The target was an ABM domain-containing protein.

Target sequence: MIYVIATIELEPGSREQFLAAFHALVPLVHAEQGCLEYGPAIDVATGLGPQLPLRSNVVTVMEKWESIEALKTHLIAPHMDEYRTKVSDIVLGMQLQVVEPA

Starting minibinder sequence: QSRVARLVRQGGLERFSRAALRRLYRLAYREAQRLVRNGEPADDLFAALFALQEALQRRRRRRRRRRRRRRRRGHHHRRQQ

Structure prediction before any mutation:
């Protein structure tokens, strides 16, 4: 079991448009073999001192996969290619963190 | 090792046109799907896909920055009023 945190940077003002496309994607990813959790998140203000500044043009994707192989299969699934095409004009960048329970 | 993965590993992706980068991406994508479907290792193709995607994103960011600079220079915006 692995955790995946994707940080998606977006064109300013496009976050709601992105989330609409992403919500349509989520059920397709949930149907993939080895998907345990998959969903978007946004920064929320808490007032806690250690919290980093809020990022208004970022969506964080919270993921859990059974294996690295399941994650790799996910990345090349046809619905992922379709999603990337749909959002290509508003996504500025994406970074992944892949971690396991210690 | 696939030809696309080797080409991408060599670096210098900035010399390629946007159309060429998209073509390389599609080739790497199809090859990766085929290998994964057959249960074969595709790690070098995944590396190539991420490198090509990053190169395409860099070109889009550079085009946007150039358009913003042209608009600022052409319209002469006053920042201190």

Nothing here was measured in a laboratory: every structure and every effect on binding was predicted by computation.

The first mutant swapped F to Y at position 46 of the binder and scored below the starting design, which remained the incumbent. F46, in the binder's third helix, had rested against the target's K72 and I76. With tyrosine there, the binder could not be placed reliably on the target. The only chemical difference was a hydroxyl, so a polar group may have been unwelcome in this largely hydrophobic contact.

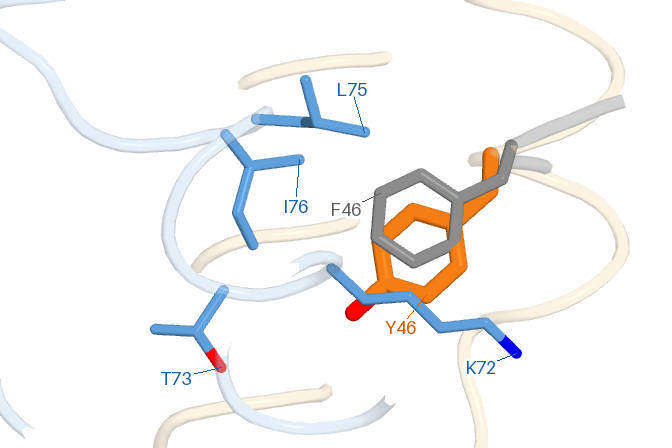
F to Y at position 46 beside target K72, T73, L75 and I76, with the old side chain in gray, the new one in orange and target residues in blue. Throughout, dashed lines are the polar contacts of just the one model drawn; the description keeps to bonds found in a majority of the models.

Two third-helix swaps, D to Q at position 43 and R to N at position 64, together made a poorer predicted binder. In the incumbent, D43 formed a salt bridge with target K72, while R64 formed one with target E11 and also touched target L92. The mutant had no dependable binding geometry. Replacing both charges with neutral amides was a plausible cause, though the two effects could not be separated.

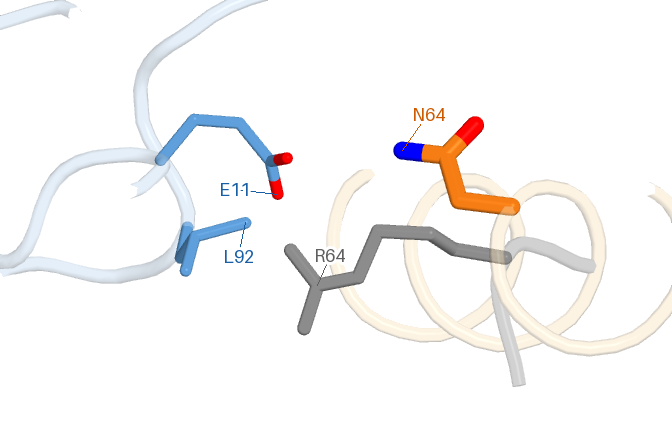
R to N at position 64, with target E11 and L92.

Swapping Q to E at position 53, also in the third helix, left the score about level, and the incumbent stayed. Q53 had only grazed target R84, and glutamate found no lasting partner despite its complementary charge. Binder Y29 gained a hydrogen bond to the backbone of target D81, without evident benefit.

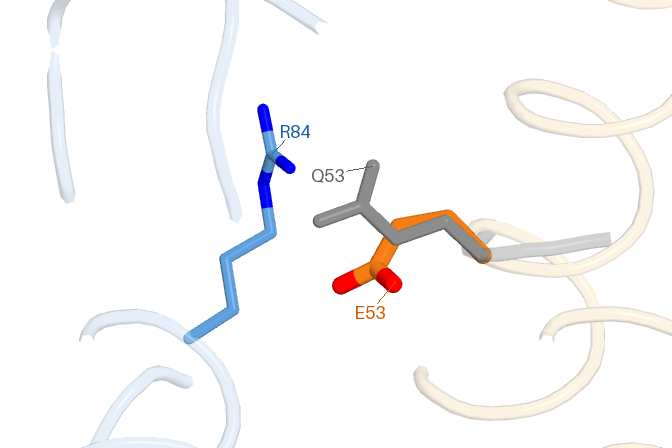
Q to E at position 53, with target R84.

With Q to N at position 57, one turn farther along, the mutant scored above the incumbent and replaced it. Q57 had leaned on target L92. Asparagine, the same amide on a side chain one carbon shorter, touched both L92 and G93, and binder F50 picked up a contact with target M94. The shorter residue may have let the helix settle more snugly against this target strand.

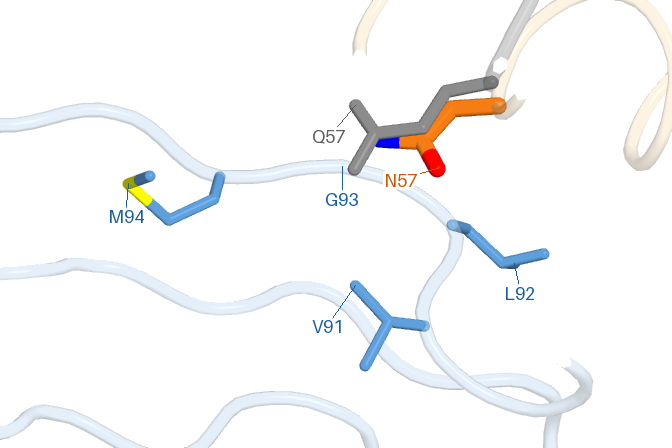
Q to N at position 57, with target V91, L92, G93 and M94.

In the binder's second helix, Y to R at position 29 gave a poorer predicted binder than the new incumbent. Y29 had lain against target I76 and D81 and hydrogen-bonded to the backbone of target I76 and A77. Arginine could in principle pair with D81, but no credible complex emerged. A charged side chain was perhaps a poor neighbour for the hydrophobic I76.

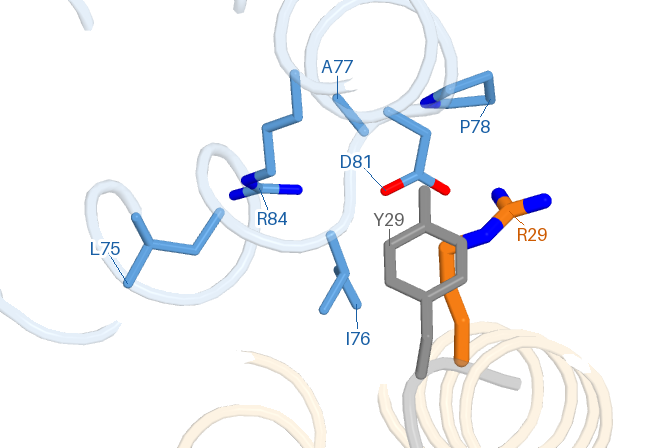
Y to R at position 29, with target L75, I76, A77, P78, D81 and R84.

The mutant carrying V to L at position 36 scored far below the incumbent. V36, in the second helix, had been one of the side chains gathered around target I76, and with leucine the binder's placement became uncertain. Since both residues are hydrophobic, size or shape was the likelier problem: the longer leucine may have crowded a space that suited valine.

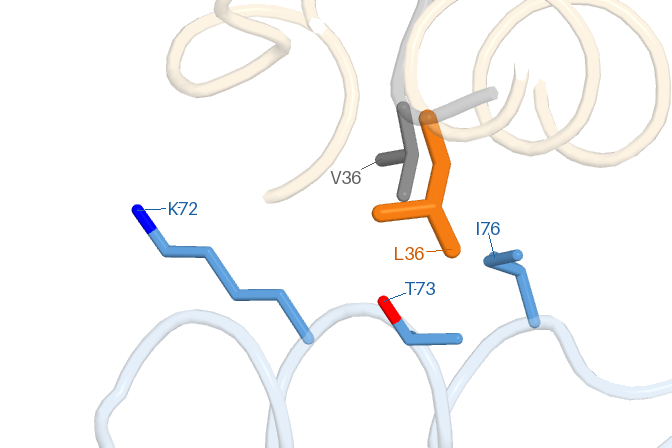
V to L at position 36, overlaid on the earlier design's pose, with target K72, T73 and I76.

Combining R to K at position 26 with F to W at position 46 produced a far poorer predicted binder. The incumbent's R26, in the second helix, made a salt bridge with target D81, and its F46 nestled among target K72, L75 and I76. No trustworthy arrangement was found for the mutant. Lysine kept the charge but lacked arginine's reach, and tryptophan added bulk, so either or both could have upset the fit.

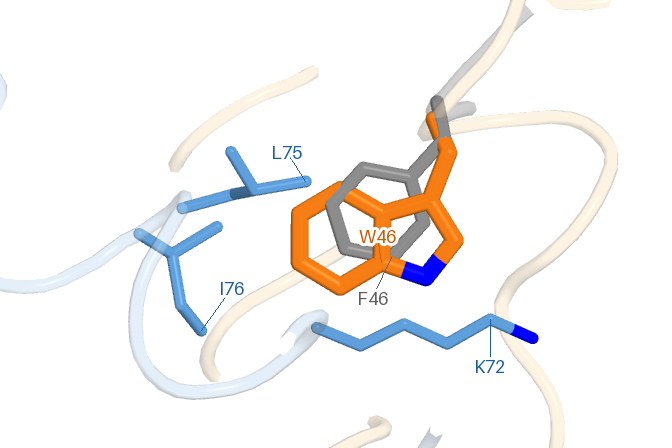
F to W at position 46, with target K72, L75 and I76.

A swap of Y to K at position 29 scored below the incumbent. Where tyrosine had covered target I76 and D81, lysine left the docking too uncertain to read. As with arginine, the chance of a salt bridge to D81 apparently did not offset placing a charge beside I76.

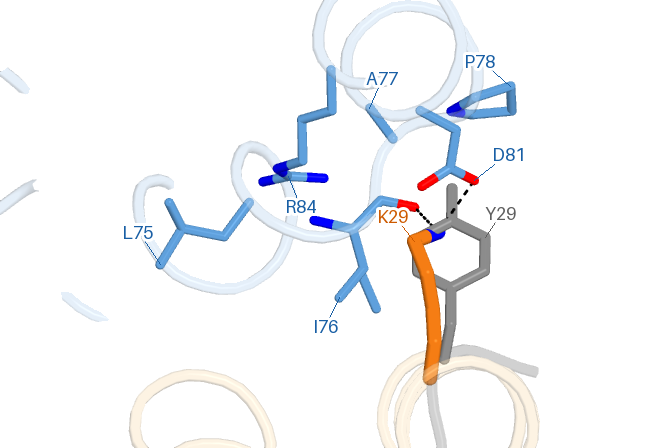
Y to K at position 29, with target residues including I76, A77 and D81.

Changing Y to Q at position 29 made a far poorer predicted binder. Again the complex was poorly defined, so no new contacts could be set against those of tyrosine. Glutamine is neutral, which suggested that polarity near target I76 mattered as well as charge. The contacts did not explain why it fared even worse than the charged residues.

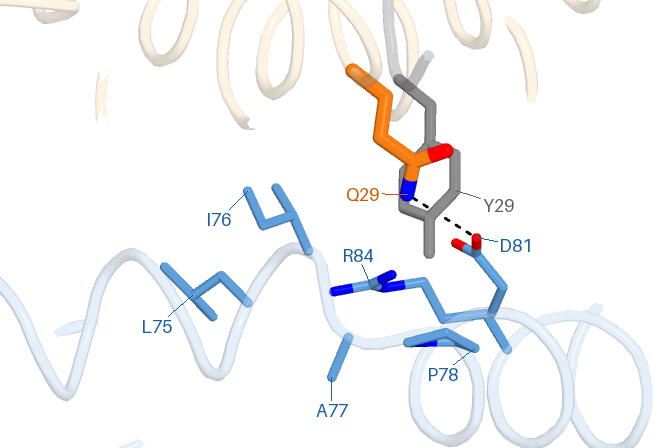
Y to Q at position 29, with target residues including I76, A77 and D81.

On its own, D to V at position 43 scored below the incumbent. Valine could not reproduce the salt bridge from D43 to target K72, and the prediction settled on no convincing pose. With the position now changed in isolation, the result pointed more directly to the value of an acid opposite that lysine.

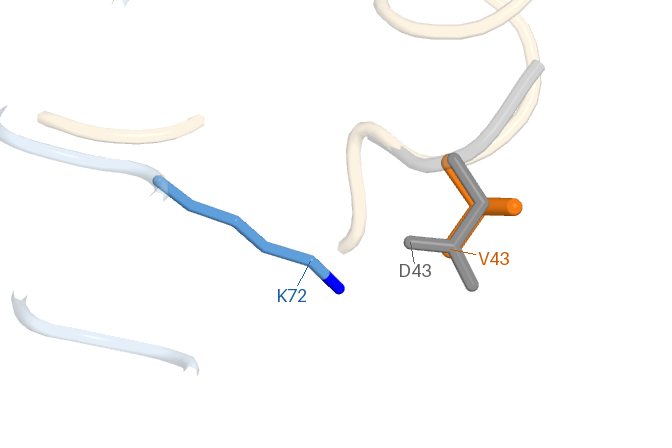
D to V at position 43, with target K72.

The mutant with Y to H at position 29 was a poorer predicted binder. Histidine offered a smaller, more polar ring than the one that had lain on target I76 and D81, and how this mutant sat on the target remained unclear. An aromatic ring alone did not seem to satisfy the position.

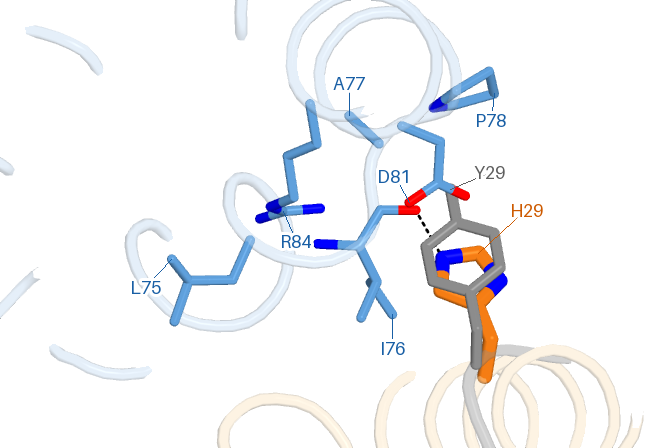
Y to H at position 29, with target residues including I76, A77 and D81.

Made together in the third helix, R to A at position 60 and R to Y at position 64 scored far above the incumbent, and both were carried forward. R60 had hydrogen-bonded to the backbone of target S88 and V91 and touched target D89, whereas alanine merely brushed that stretch. Position 64 exchanged its salt bridge with target E11 for a ring laid against E11 and P12 in a target loop.

Other binder residues gained partners: R18 formed a salt bridge with target D89, R63 hydrogen-bonded to the backbone of D89, and N57 reached target V91. Removing a long side chain may have made room for these contacts, and aromatic rings often sit well against proline, but neither swap could be credited alone.

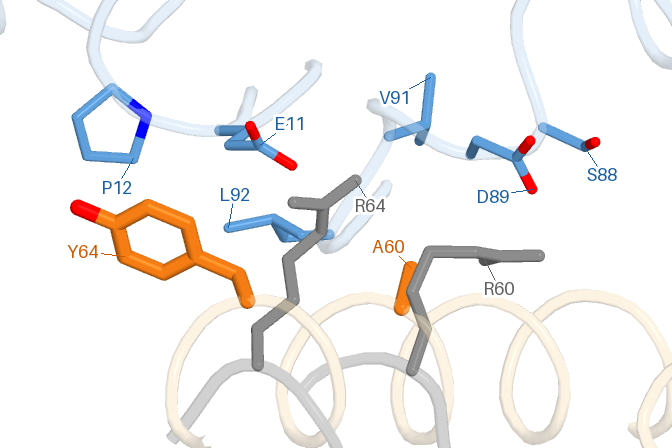
R to A at position 60 and R to Y at position 64, with target E11, P12, S88, D89, V91 and L92.

From that design, Y to W at position 64 scored about the same, so tyrosine stayed. Tryptophan covered the same target residues, E11 and P12, while binder R63 lost its hydrogen bond to the backbone of target D89. The loop seemed to accept either aromatic face, with no net reward for the larger one.

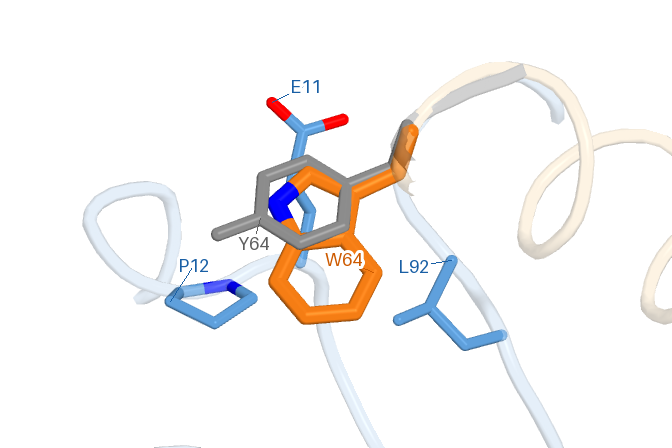
Y to W at position 64, with target E11, P12 and L92.

Pairing R to H at position 26 with F to E at position 46 gave a far poorer predicted binder. The salt bridge from R26 to target D81 vanished, with histidine scarcely reaching D81 or T85. Glutamate still touched target K72 and L75 but lost phenylalanine's contact with I76, and it formed no salt bridge with K72. The missing ion pair and the charge in a hydrophobic patch could each have contributed.

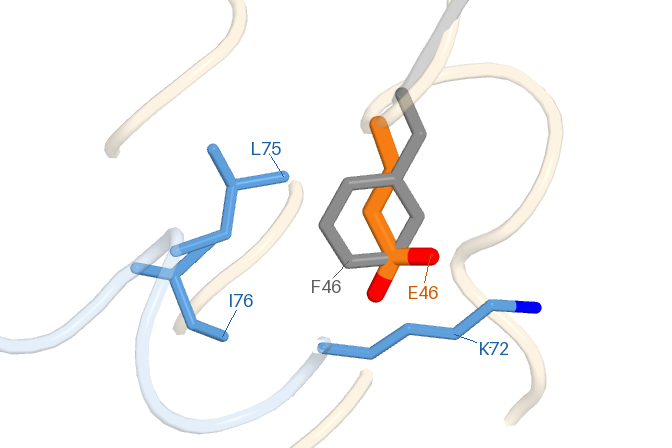
F to E at position 46, with target K72, L75 and I76.

The mutant with R to T at position 22 and R to W at position 61 scored below the incumbent. In the second helix, R22 had made a hydrogen bond to target S88 and a salt bridge to target D89, and threonine kept neither. In the third, tryptophan preserved R61's packing against target L92 but gave up its hydrogen bond to the L92 backbone and its salt bridge with target E9. These polar losses probably accounted for the drop, in unknown shares.

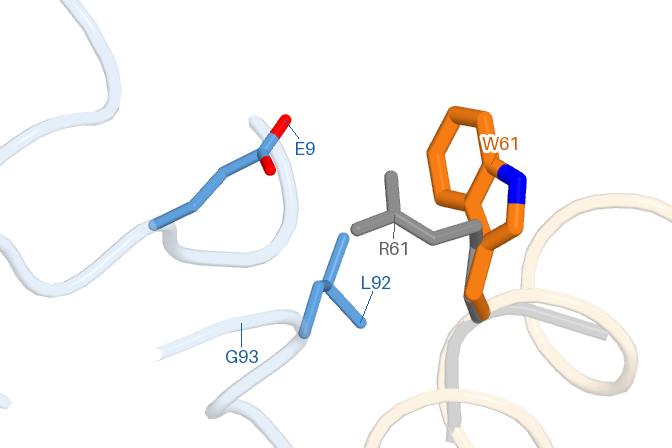
R to W at position 61, with target E9, L92 and G93.

Swapping Y to L at position 29 yielded a better predicted binder, which became the incumbent. Leucine kept the packing against target I76 and D81 without tyrosine's hydrogen bonds to the target backbone, so those bonds appeared dispensable. Set beside arginine, lysine, glutamine and histidine, it suggested that this position chiefly needed hydrophobic surface, although those residues had been tried before positions 60 and 64 changed.

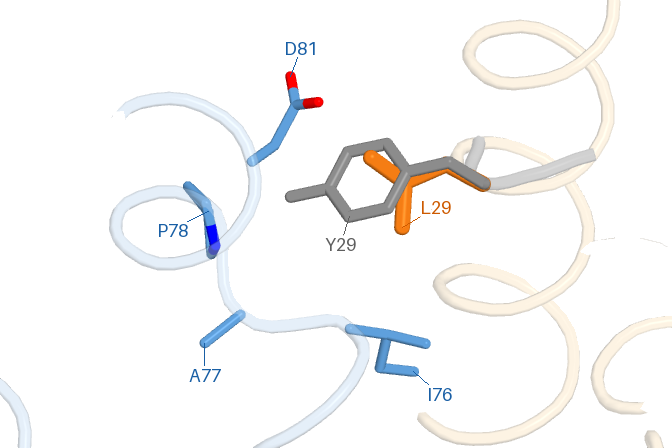
Y to L at position 29, with target I76, A77, P78 and D81.

Together, R to E at position 22 and F to M at position 46 scored roughly level with the incumbent and were not kept. Methionine met the same target residues as phenylalanine: K72, L75 and I76. With its charge reversed, position 22 left target S88 and D89 for a salt bridge with target R84. Binder Y25 and Q53 came to rest against R84 too, while Y25 lost its hydrogen bond to R84 and binder R26 lost one to target T85. The gains and losses may have cancelled.

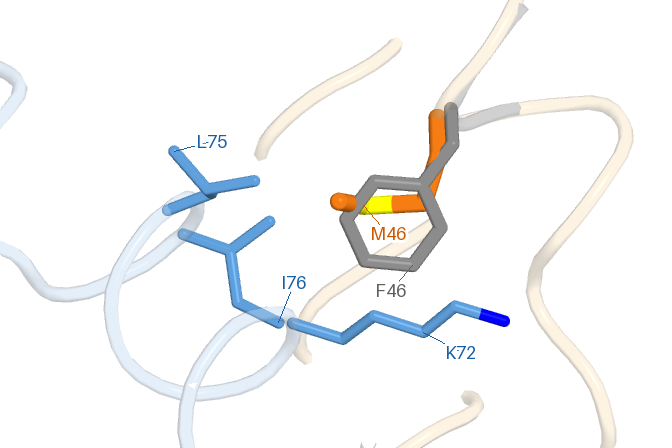
F to M at position 46, with target K72, L75 and I76.

A swap of R to H at position 63 made neither a better nor a poorer predicted binder, and the incumbent stood. R63, in the third helix, had formed a salt bridge with target D89, while histidine held no consistent contact. That bridge may have been redundant, since binder R18 and R22 also paired with D89 in the incumbent.

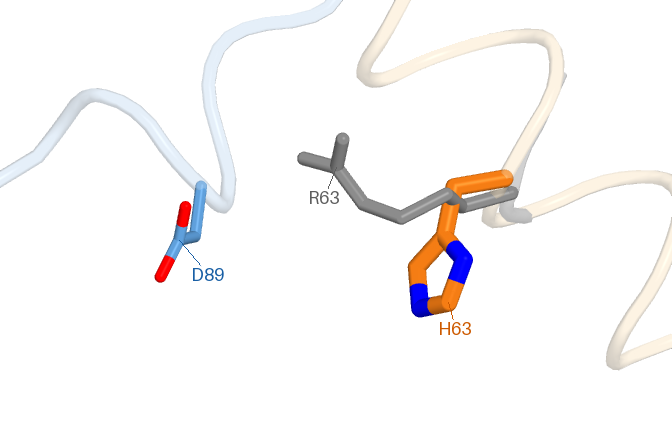
R to H at position 63, with target D89.

The best design carried Y to L at position 29, Q to N at position 57, R to A at position 60 and R to Y at position 64. It scored far above the starting design, and its interface was predicted with confidence.

Final sequence: QSRVARLVRQGGLERFSRAALRRLYRLALREAQRLVRNGEPADDLFAALFALQEALNRRARRRYRRRRRRRRRGHHHRRQQ

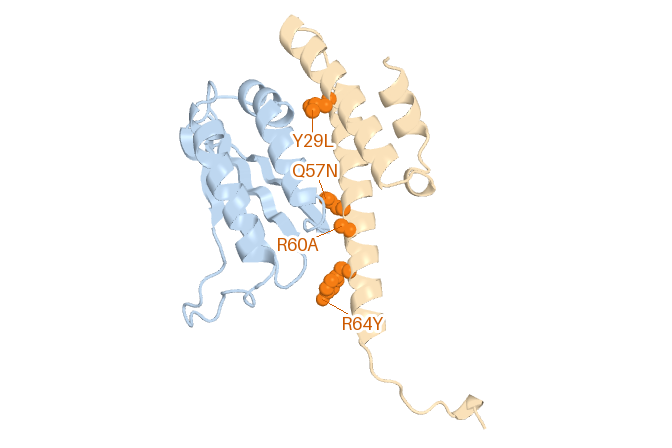
The whole final complex, with the target in pale blue, the binder in pale orange and the side chains that differ from the start as orange spheres.

Against this target, the predictions favored a closely fitted hydrophobic cluster around target I76, built from binder L29, a compact V36 and F46, with Q33 hydrogen-bonding to the I76 backbone. Methionine was tolerated at position 46 within a double swap. Along the third helix, the untested F50 covered target L75, M94 and L96. Beyond it, the predictions preferred a short amide at position 57 against target L92 and G93, and a small residue at 60 combined with an aromatic at 64 over target E11 and P12.

Around that packing, they favored complementary charges: an acid at binder position 43 for target K72, and arginines at 26 for target D81, at 61 for target E9, and at 18 and 22 for target D89. Support for those arginines came only from modelled contacts and double swaps, and position 22 also accepted a glutamate that found another partner. The changes to avoid were charged or strongly polar residues at 29, a longer side chain at 36, loss of the acid at 43, and added polarity, or possibly added bulk, at 46.